Substitutions in a Nanobody Against Mini-ribonuclease 3

The target is Mini-ribonuclease 3, an RNA-processing enzyme from Bacillota.

Target sequence: MDKKAVKQLSGLTLAYLGDAAWEIQVRTHLVASGLTRPHDLHERATHFVSAKAQAKLVKHLLDSQLLTEAEVGIFKRGRNSQSHSSAKNADIHSYRLATGLEALMGYLYLVDSDRFQTLTQASFAYLEEDKDES

Starting nanobody: QLQLVESGGGLVQAGGSMRLSCAASGTISKYVMGWHRQAPGKQRELVARIYVELAPYDDSVKGRFTISRDNTKNTVYLQMNSLKVEDTAVYYCAAVSVRDAGPSGEYAYWGQGTQVTVSS

In silico complex, binder last:
Amino acid sequence: MDKKAVKQLSGLTLAYLGDAAWEIQVRTHLVASGLTRPHDLHERATHFVSAKAQAKLVKHLLDSQLLTEAEVGIFKRGRNSQSHSSAKNADIHSYRLATGLEALMGYLYLVDSDRFQTLTQASFAYLEEDKDES
Amino acid sequence: QLQLVESGGGLVQAGGSMRLSCAASGTISKYVMGWHRQAPGKQRELVARIYVELAPYDDSVKGRFTISRDNTKNTVYLQMNSLKVEDTAVYYCAAVSVRDAGPSGEYAYWGQGTQVTVSS
């Protein structure tokens, strides 16, 4: 898709794609780390794919000003989307932040594969460091 | 207890180039590293930062400055091209651990600064 067409996509459409793009990167990362048992893979993946993990990550990216102005705009499009999630957890703030991250990931997946890879690697470095804290 | 020492500053003509270096006393991979500058009579401002390969810039320096790092040498660089008189400032290297970073965005460790003077 061309970049102008991708910029027209809704935040929820971008997040729909970004959910899958993030998941495949997480699974690749975990397998590459040497985990092979499905139980270990599933258990470890929750530290990357949960709304809580994604919210904490995107707060780091925002607080440290590690995203470009354009990237922050795409994040906000996802965060500000009128999602009618009936998620059983009450933390709508974490859900909105996670949706914003997924929108950004879906956008970059479509328009900038190098930036997508760079952002995912930095994200995994953060999440691995955060999880080392007891 | 991370110690930071900047080098590479000096006098340069407008339109010229200069590279600043920031040598750290320890491993930098777990830090957000930033270059700040303070012009005379002005507040200190963040001009560039880097975490892993994420390297955003202040609008005033985009396209002219490039931040990079070499984790094997524990060194961060700022390549400054197309320098303007407005870039004259003391440039500071700073760091904050990702474990200590918070909503304030404050850096915990600071170098002594290196003067950059751009003459017309």

The site comprises two stretches of the target: His60 to Glu69, where a short loop joins two helices, and a mostly helical segment from Arg115 onward. Numbering is sequential along each chain, with no antibody scheme applied. All structures and binding outcomes here are computed predictions, with no affinity measurements behind them. Each trial makes one substitution in the incumbent, the best design so far, and is judged against it.

Trial 1. L54I alters a CDR2 leucine that rests against the target's Leu66, Thr118, Leu119 and Ala122. Predicted binding is much weaker, and Leu54 stays. The variant cannot be placed reliably, so its contacts are unknown. Isoleucine branches nearer the backbone and may fit this largely nonpolar patch poorly.

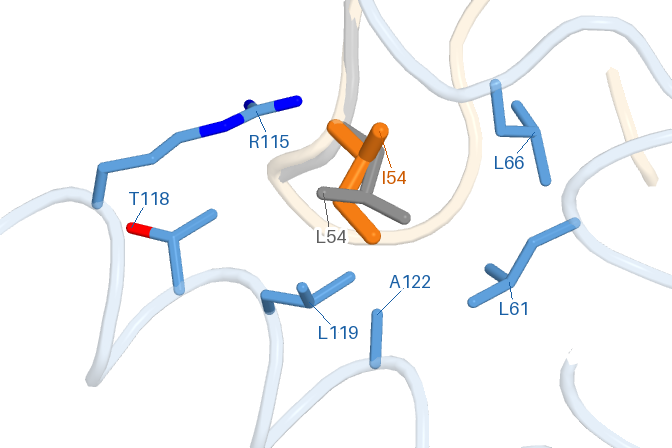
L54I overlaid on the earlier design's pose, with the old side chain gray, the new one orange and target residues, including Leu66, Thr118, Leu119 and Ala122, blue. In every panel, a dashed line is a polar contact in that particular model; some don't hold up in repeat predictions, and the text doesn't count them.

Trial 2. In CDR1, K30V replaces a lysine that lies against target Glu129 and forms a salt bridge with it. The substitution is predicted to impair binding severely and is dropped. Again no dependable pose emerges, but losing a positive charge beside an acidic surface is a plausible cause.

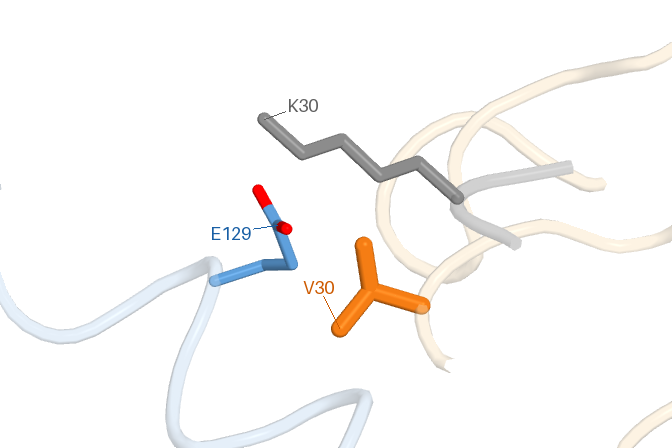
K30V with target Glu129.

Trial 3. A101V enlarges a CDR3 alanine that only grazes target Ser64. Predicted binding is stronger, and this variant becomes the incumbent. Valine sits against target Asp63 and Ser64, suggesting that its extra methyl groups fill space that alanine leaves empty.

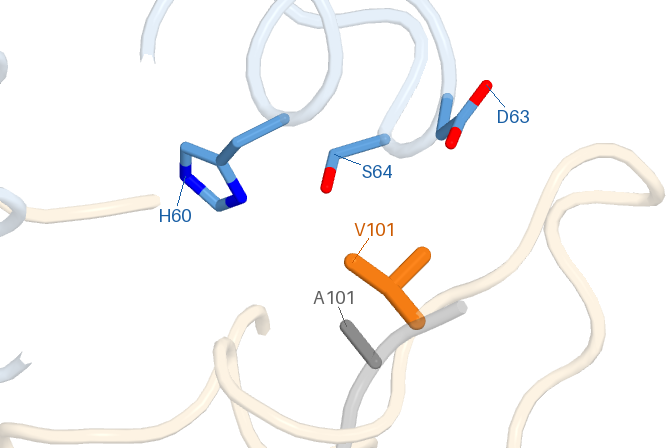
A101V with target His60, Asp63 and Ser64.

Trial 4. P56F exchanges a CDR2 proline in contact with target Leu66. It is predicted to improve binding and is carried forward. Phenylalanine extends along the target loop, covering Leu66, Leu67 and Thr68. Target Arg115 gains a contact with binder Leu54 and a hydrogen bond to the backbone of binder Ala55, while binder Arg49 shifts its hydrogen bond along the target backbone from Gln65 to Ser64. Both wider coverage of the loop and release from proline's rigidity may contribute.

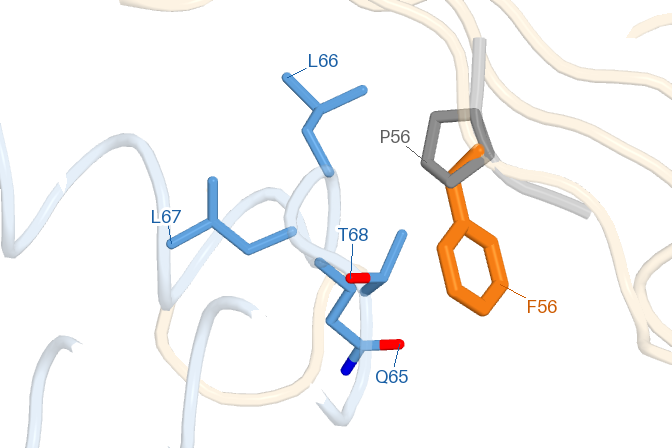
P56F with target Gln65, Leu66, Leu67 and Thr68.

Trial 5. G102T adds a side chain to a CDR3 glycine that brushes target Asp63. Predicted binding is essentially unchanged, so Gly102 remains. Threonine makes equally little contact, and although binder Pro103 now leans on Asp63, this seems to add little.

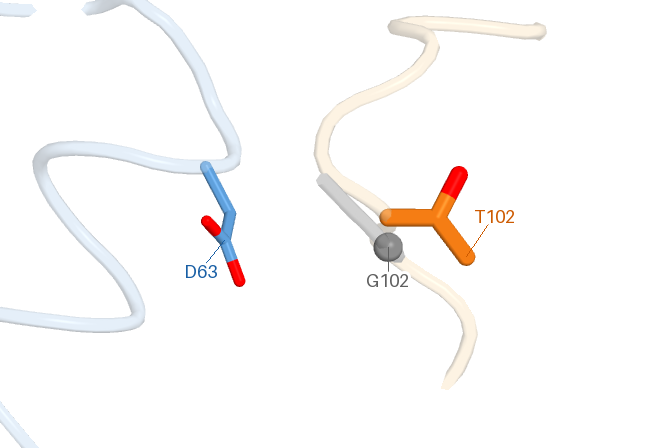
G102T with target Asp63.

Trial 6. V98S puts a small polar residue in place of a CDR3 valine that touches target His60 and Tyr126. The variant is predicted to bind more strongly and takes over as incumbent. Serine forms a hydrogen bond to target Glu129, and binder Tyr51 gains one to the same residue. A hydroxyl probably suits the neighborhood of this carboxylate better than a hydrocarbon does.

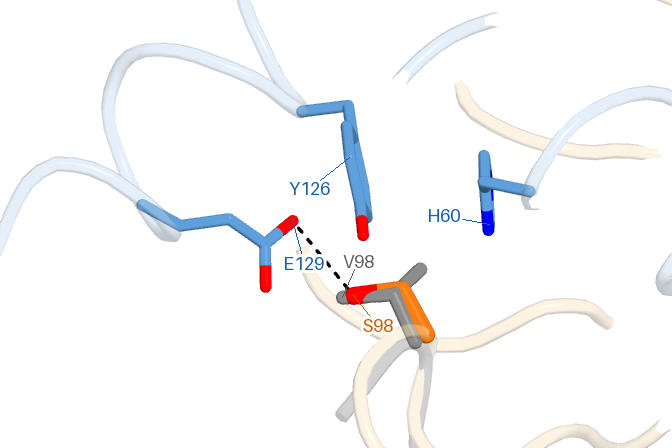
V98S with target His60, Tyr126 and Glu129.

Trial 7. I50V shortens a CDR2 isoleucine in marginal contact with target Leu66. There is no appreciable change in predicted binding, and Ile50 is retained. Valine stays just as peripheral, so the missing methyl group apparently matters little to the interface.

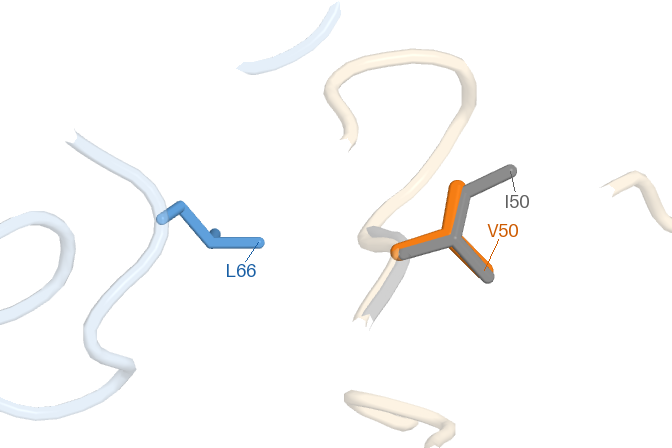
I50V with target Leu66.

Trial 8. P103H replaces a CDR3 proline at the fringe of target Asp63 and Gln65. Predicted binding is weaker, and the incumbent stands. Histidine finds no lasting partner on the target. The contacts do not explain the decline, though proline may help hold CDR3 in shape.

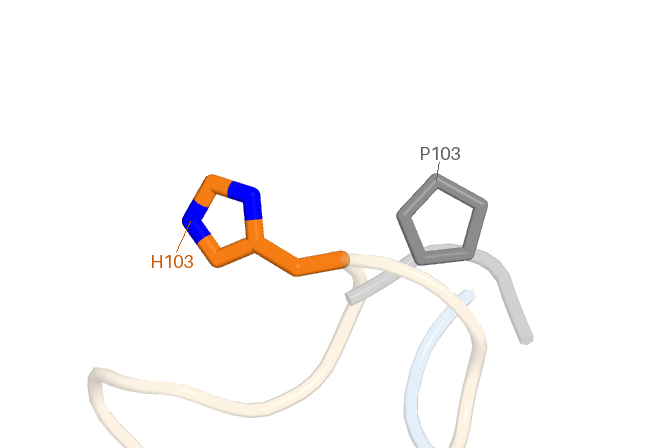
P103H, with the earlier binder overlaid on the new pose and no target residue near enough to draw.

Trial 9. S98G removes the binder's serine side chain, which hydrogen bonds to target Glu129. This is predicted to impair binding, so Ser98 is kept. The glycine backbone bonds to target His60 and binder Arg99 meets target Asp130, but binder Tyr51 loses its bond to the backbone of target Tyr126. Since serine outranks both valine and glycine, its advantage probably lies in the hydroxyl more than in small size.

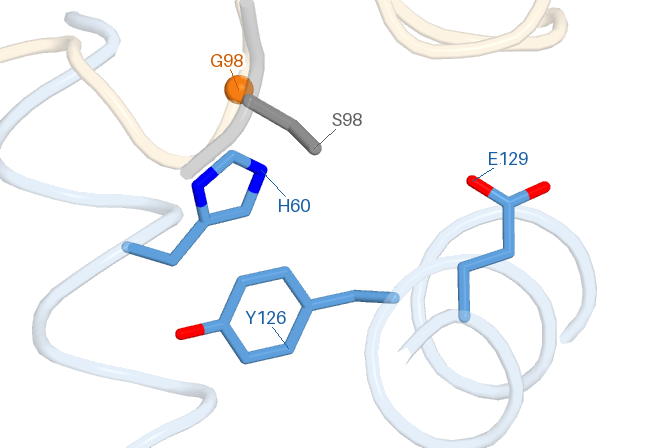
S98G with target His60, Tyr126 and Glu129.

Trial 10. Y51Q changes a CDR2 tyrosine that nestles among target His60, Leu66, Ala122 and Tyr126, with hydrogen bonds to Glu129 and the Tyr126 backbone. Predicted binding weakens, and Tyr51 stays. Glutamine still touches His60 and Leu66, and bonds instead to His60 and the Ala122 backbone. Among other shifts, binder Val32 leaves target Ser64, and binder Arg99 loses its bond to the Glu129 backbone and approaches the like charge of target Lys131. The new polar contacts seem unable to make up for those of the phenol ring.

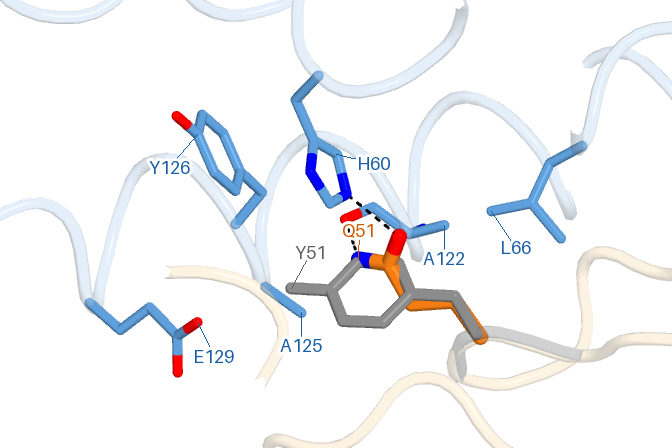
Y51Q with target His60, Leu66, Ala122, Tyr126 and Glu129.

Trial 11. R99K swaps one positive residue for another in CDR3, where arginine hydrogen bonds to the backbone of target Glu129. The two designs are predicted to bind about equally, and Arg99 remains. Lysine scarcely reaches Glu129, which suggests that this bond is dispensable.

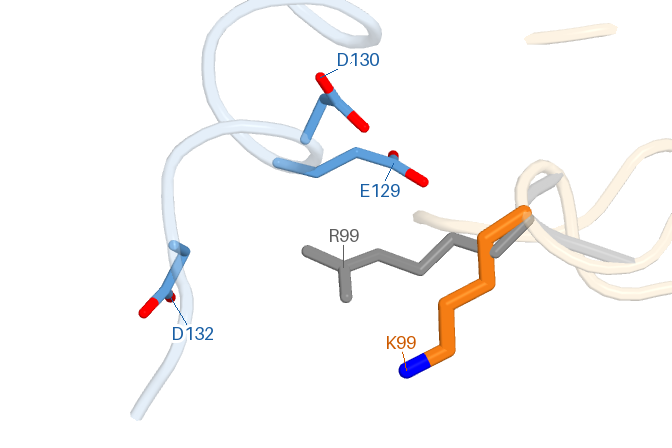
R99K with target Glu129, Asp130 and Asp132.

Trial 12. Y51W sets a larger ring in place of the binder tyrosine that engages target His60, Leu66, Ala122, Tyr126 and Glu129. Predicted binding is far weaker, and the variant is set aside. Tryptophan contacts His60, Leu66 and Tyr126 and bonds to the Ala122 backbone, but reproduces neither of tyrosine's hydrogen bonds. An aromatic ring alone appears insufficient; its shape and the hydroxyl probably matter too.

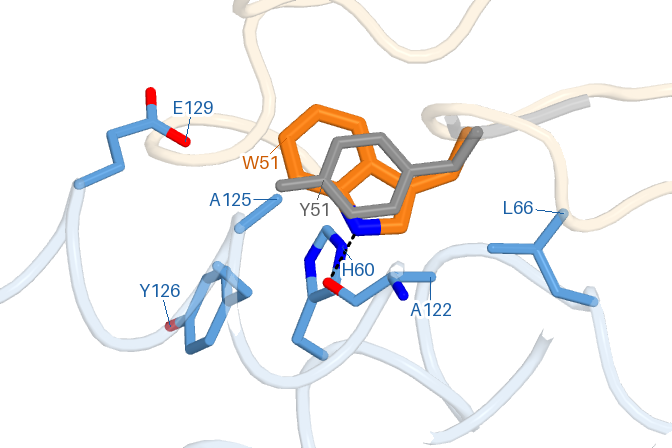
Y51W with target His60, Leu66, Ala122, Tyr126 and Glu129.

Trial 13. F56Y adds a hydroxyl to the binder phenylalanine lying along target Leu66, Leu67 and Thr68. Predicted binding holds about level, leaving the incumbent in place. Tyrosine covers the same residues, and its hydroxyl apparently finds nothing to bond with.

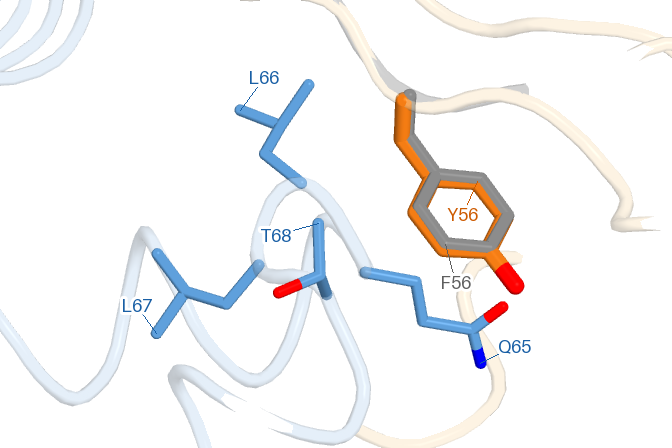
F56Y with target Gln65, Leu66, Leu67 and Thr68.

Trial 14. F56N trades that same ring, resting on target Leu66 through Thr68, for a short amide. The substitution is predicted to improve binding and is adopted. Asparagine keeps contact with Leu66 and Thr68 and hydrogen bonds to the target backbone at Gln65 and Leu67. Elsewhere, binder Leu54 gains contact with target Thr118, binder Arg49 and Arg99 lose their bonds to the target backbone at Ser64 and Glu129, and binder Asp59 nears the like charge of target Glu69. Pairing with the loop's backbone seems worth more than covering it with a ring.

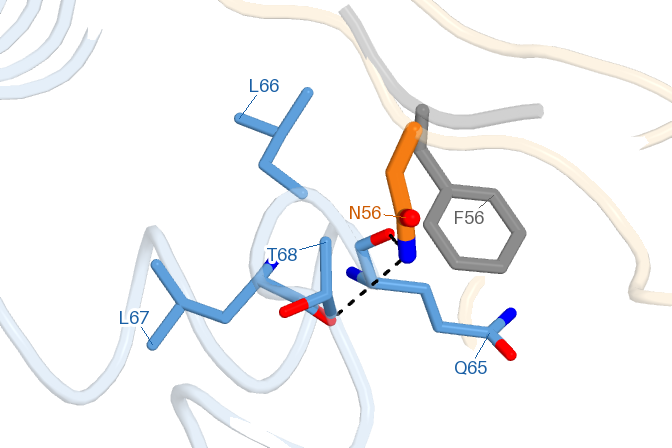
F56N with target Gln65, Leu66, Leu67 and Thr68.

Trial 15. Y51I places a branched aliphatic side chain where the binder tyrosine spans target His60, Leu66, Ala122, Tyr126 and Glu129. It is predicted to impair binding greatly and is not kept. Isoleucine reaches only Leu66. Binder Arg49 also meets Leu66, and binder Arg99 regains its bond to the Glu129 backbone, but these gains apparently cannot replace tyrosine's bridge across the site.

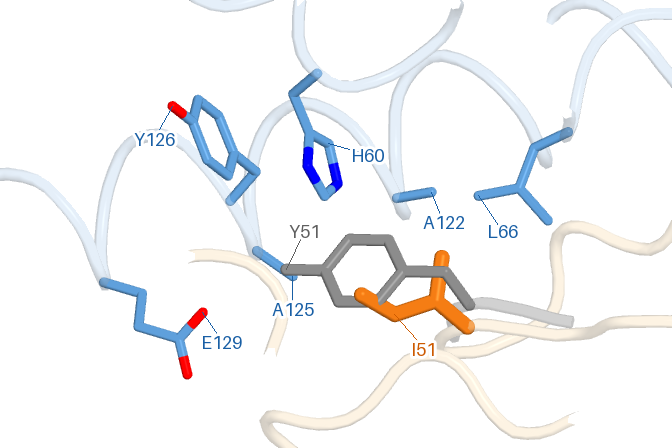
Y51I with target His60, Leu66, Ala122, Tyr126 and Glu129.

The best design of the series is the trial 14 variant, P56N+V98S+A101V, whose predicted binding is much stronger than that of the starting nanobody. Its interface is modelled with confidence.

Final nanobody: QLQLVESGGGLVQAGGSMRLSCAASGTISKYVMGWHRQAPGKQRELVARIYVELANYDDSVKGRFTISRDNTKNTVYLQMNSLKVEDTAVYYCAAVSSRDVGPSGEYAYWGQGTQVTVSS

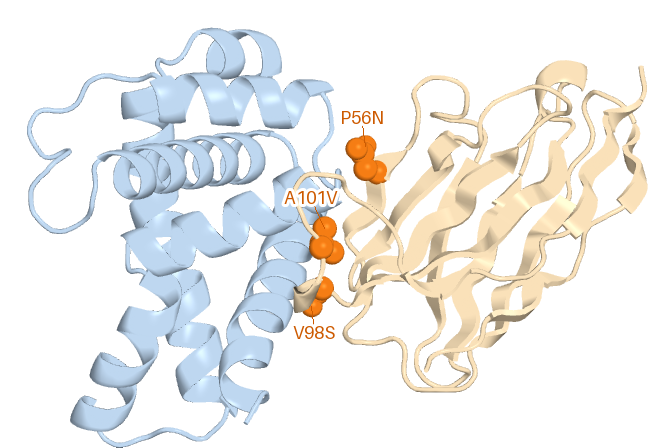
The whole final complex, with the target pale blue, the binder pale orange and the side chains changed by P56N+V98S+A101V as orange spheres.

Against this target, the predictions favor an interface centered on the binder's CDR2. Position 51 calls for tyrosine, which links both stretches of the site and bonds to target Glu129 and the Tyr126 backbone. Position 54 prefers leucine for the patch around target Leu66, Leu119 and Ala122, and position 56 does best with asparagine, whose amide pairs with the target loop's backbone. Around this core, the predictions favor lysine at binder position 30, which in the final model touches target Glu129 and forms a salt bridge with Glu133. In CDR3 they favor a small hydroxyl side chain at 98 and a compact valine at 101.

The binder changes to avoid are glutamine and especially tryptophan or isoleucine at 51, isoleucine at 54, valine at 30, glycine at 98 and histidine at 103. The substitutions tried at binder positions 50, 99 and 102 make little difference to predicted binding.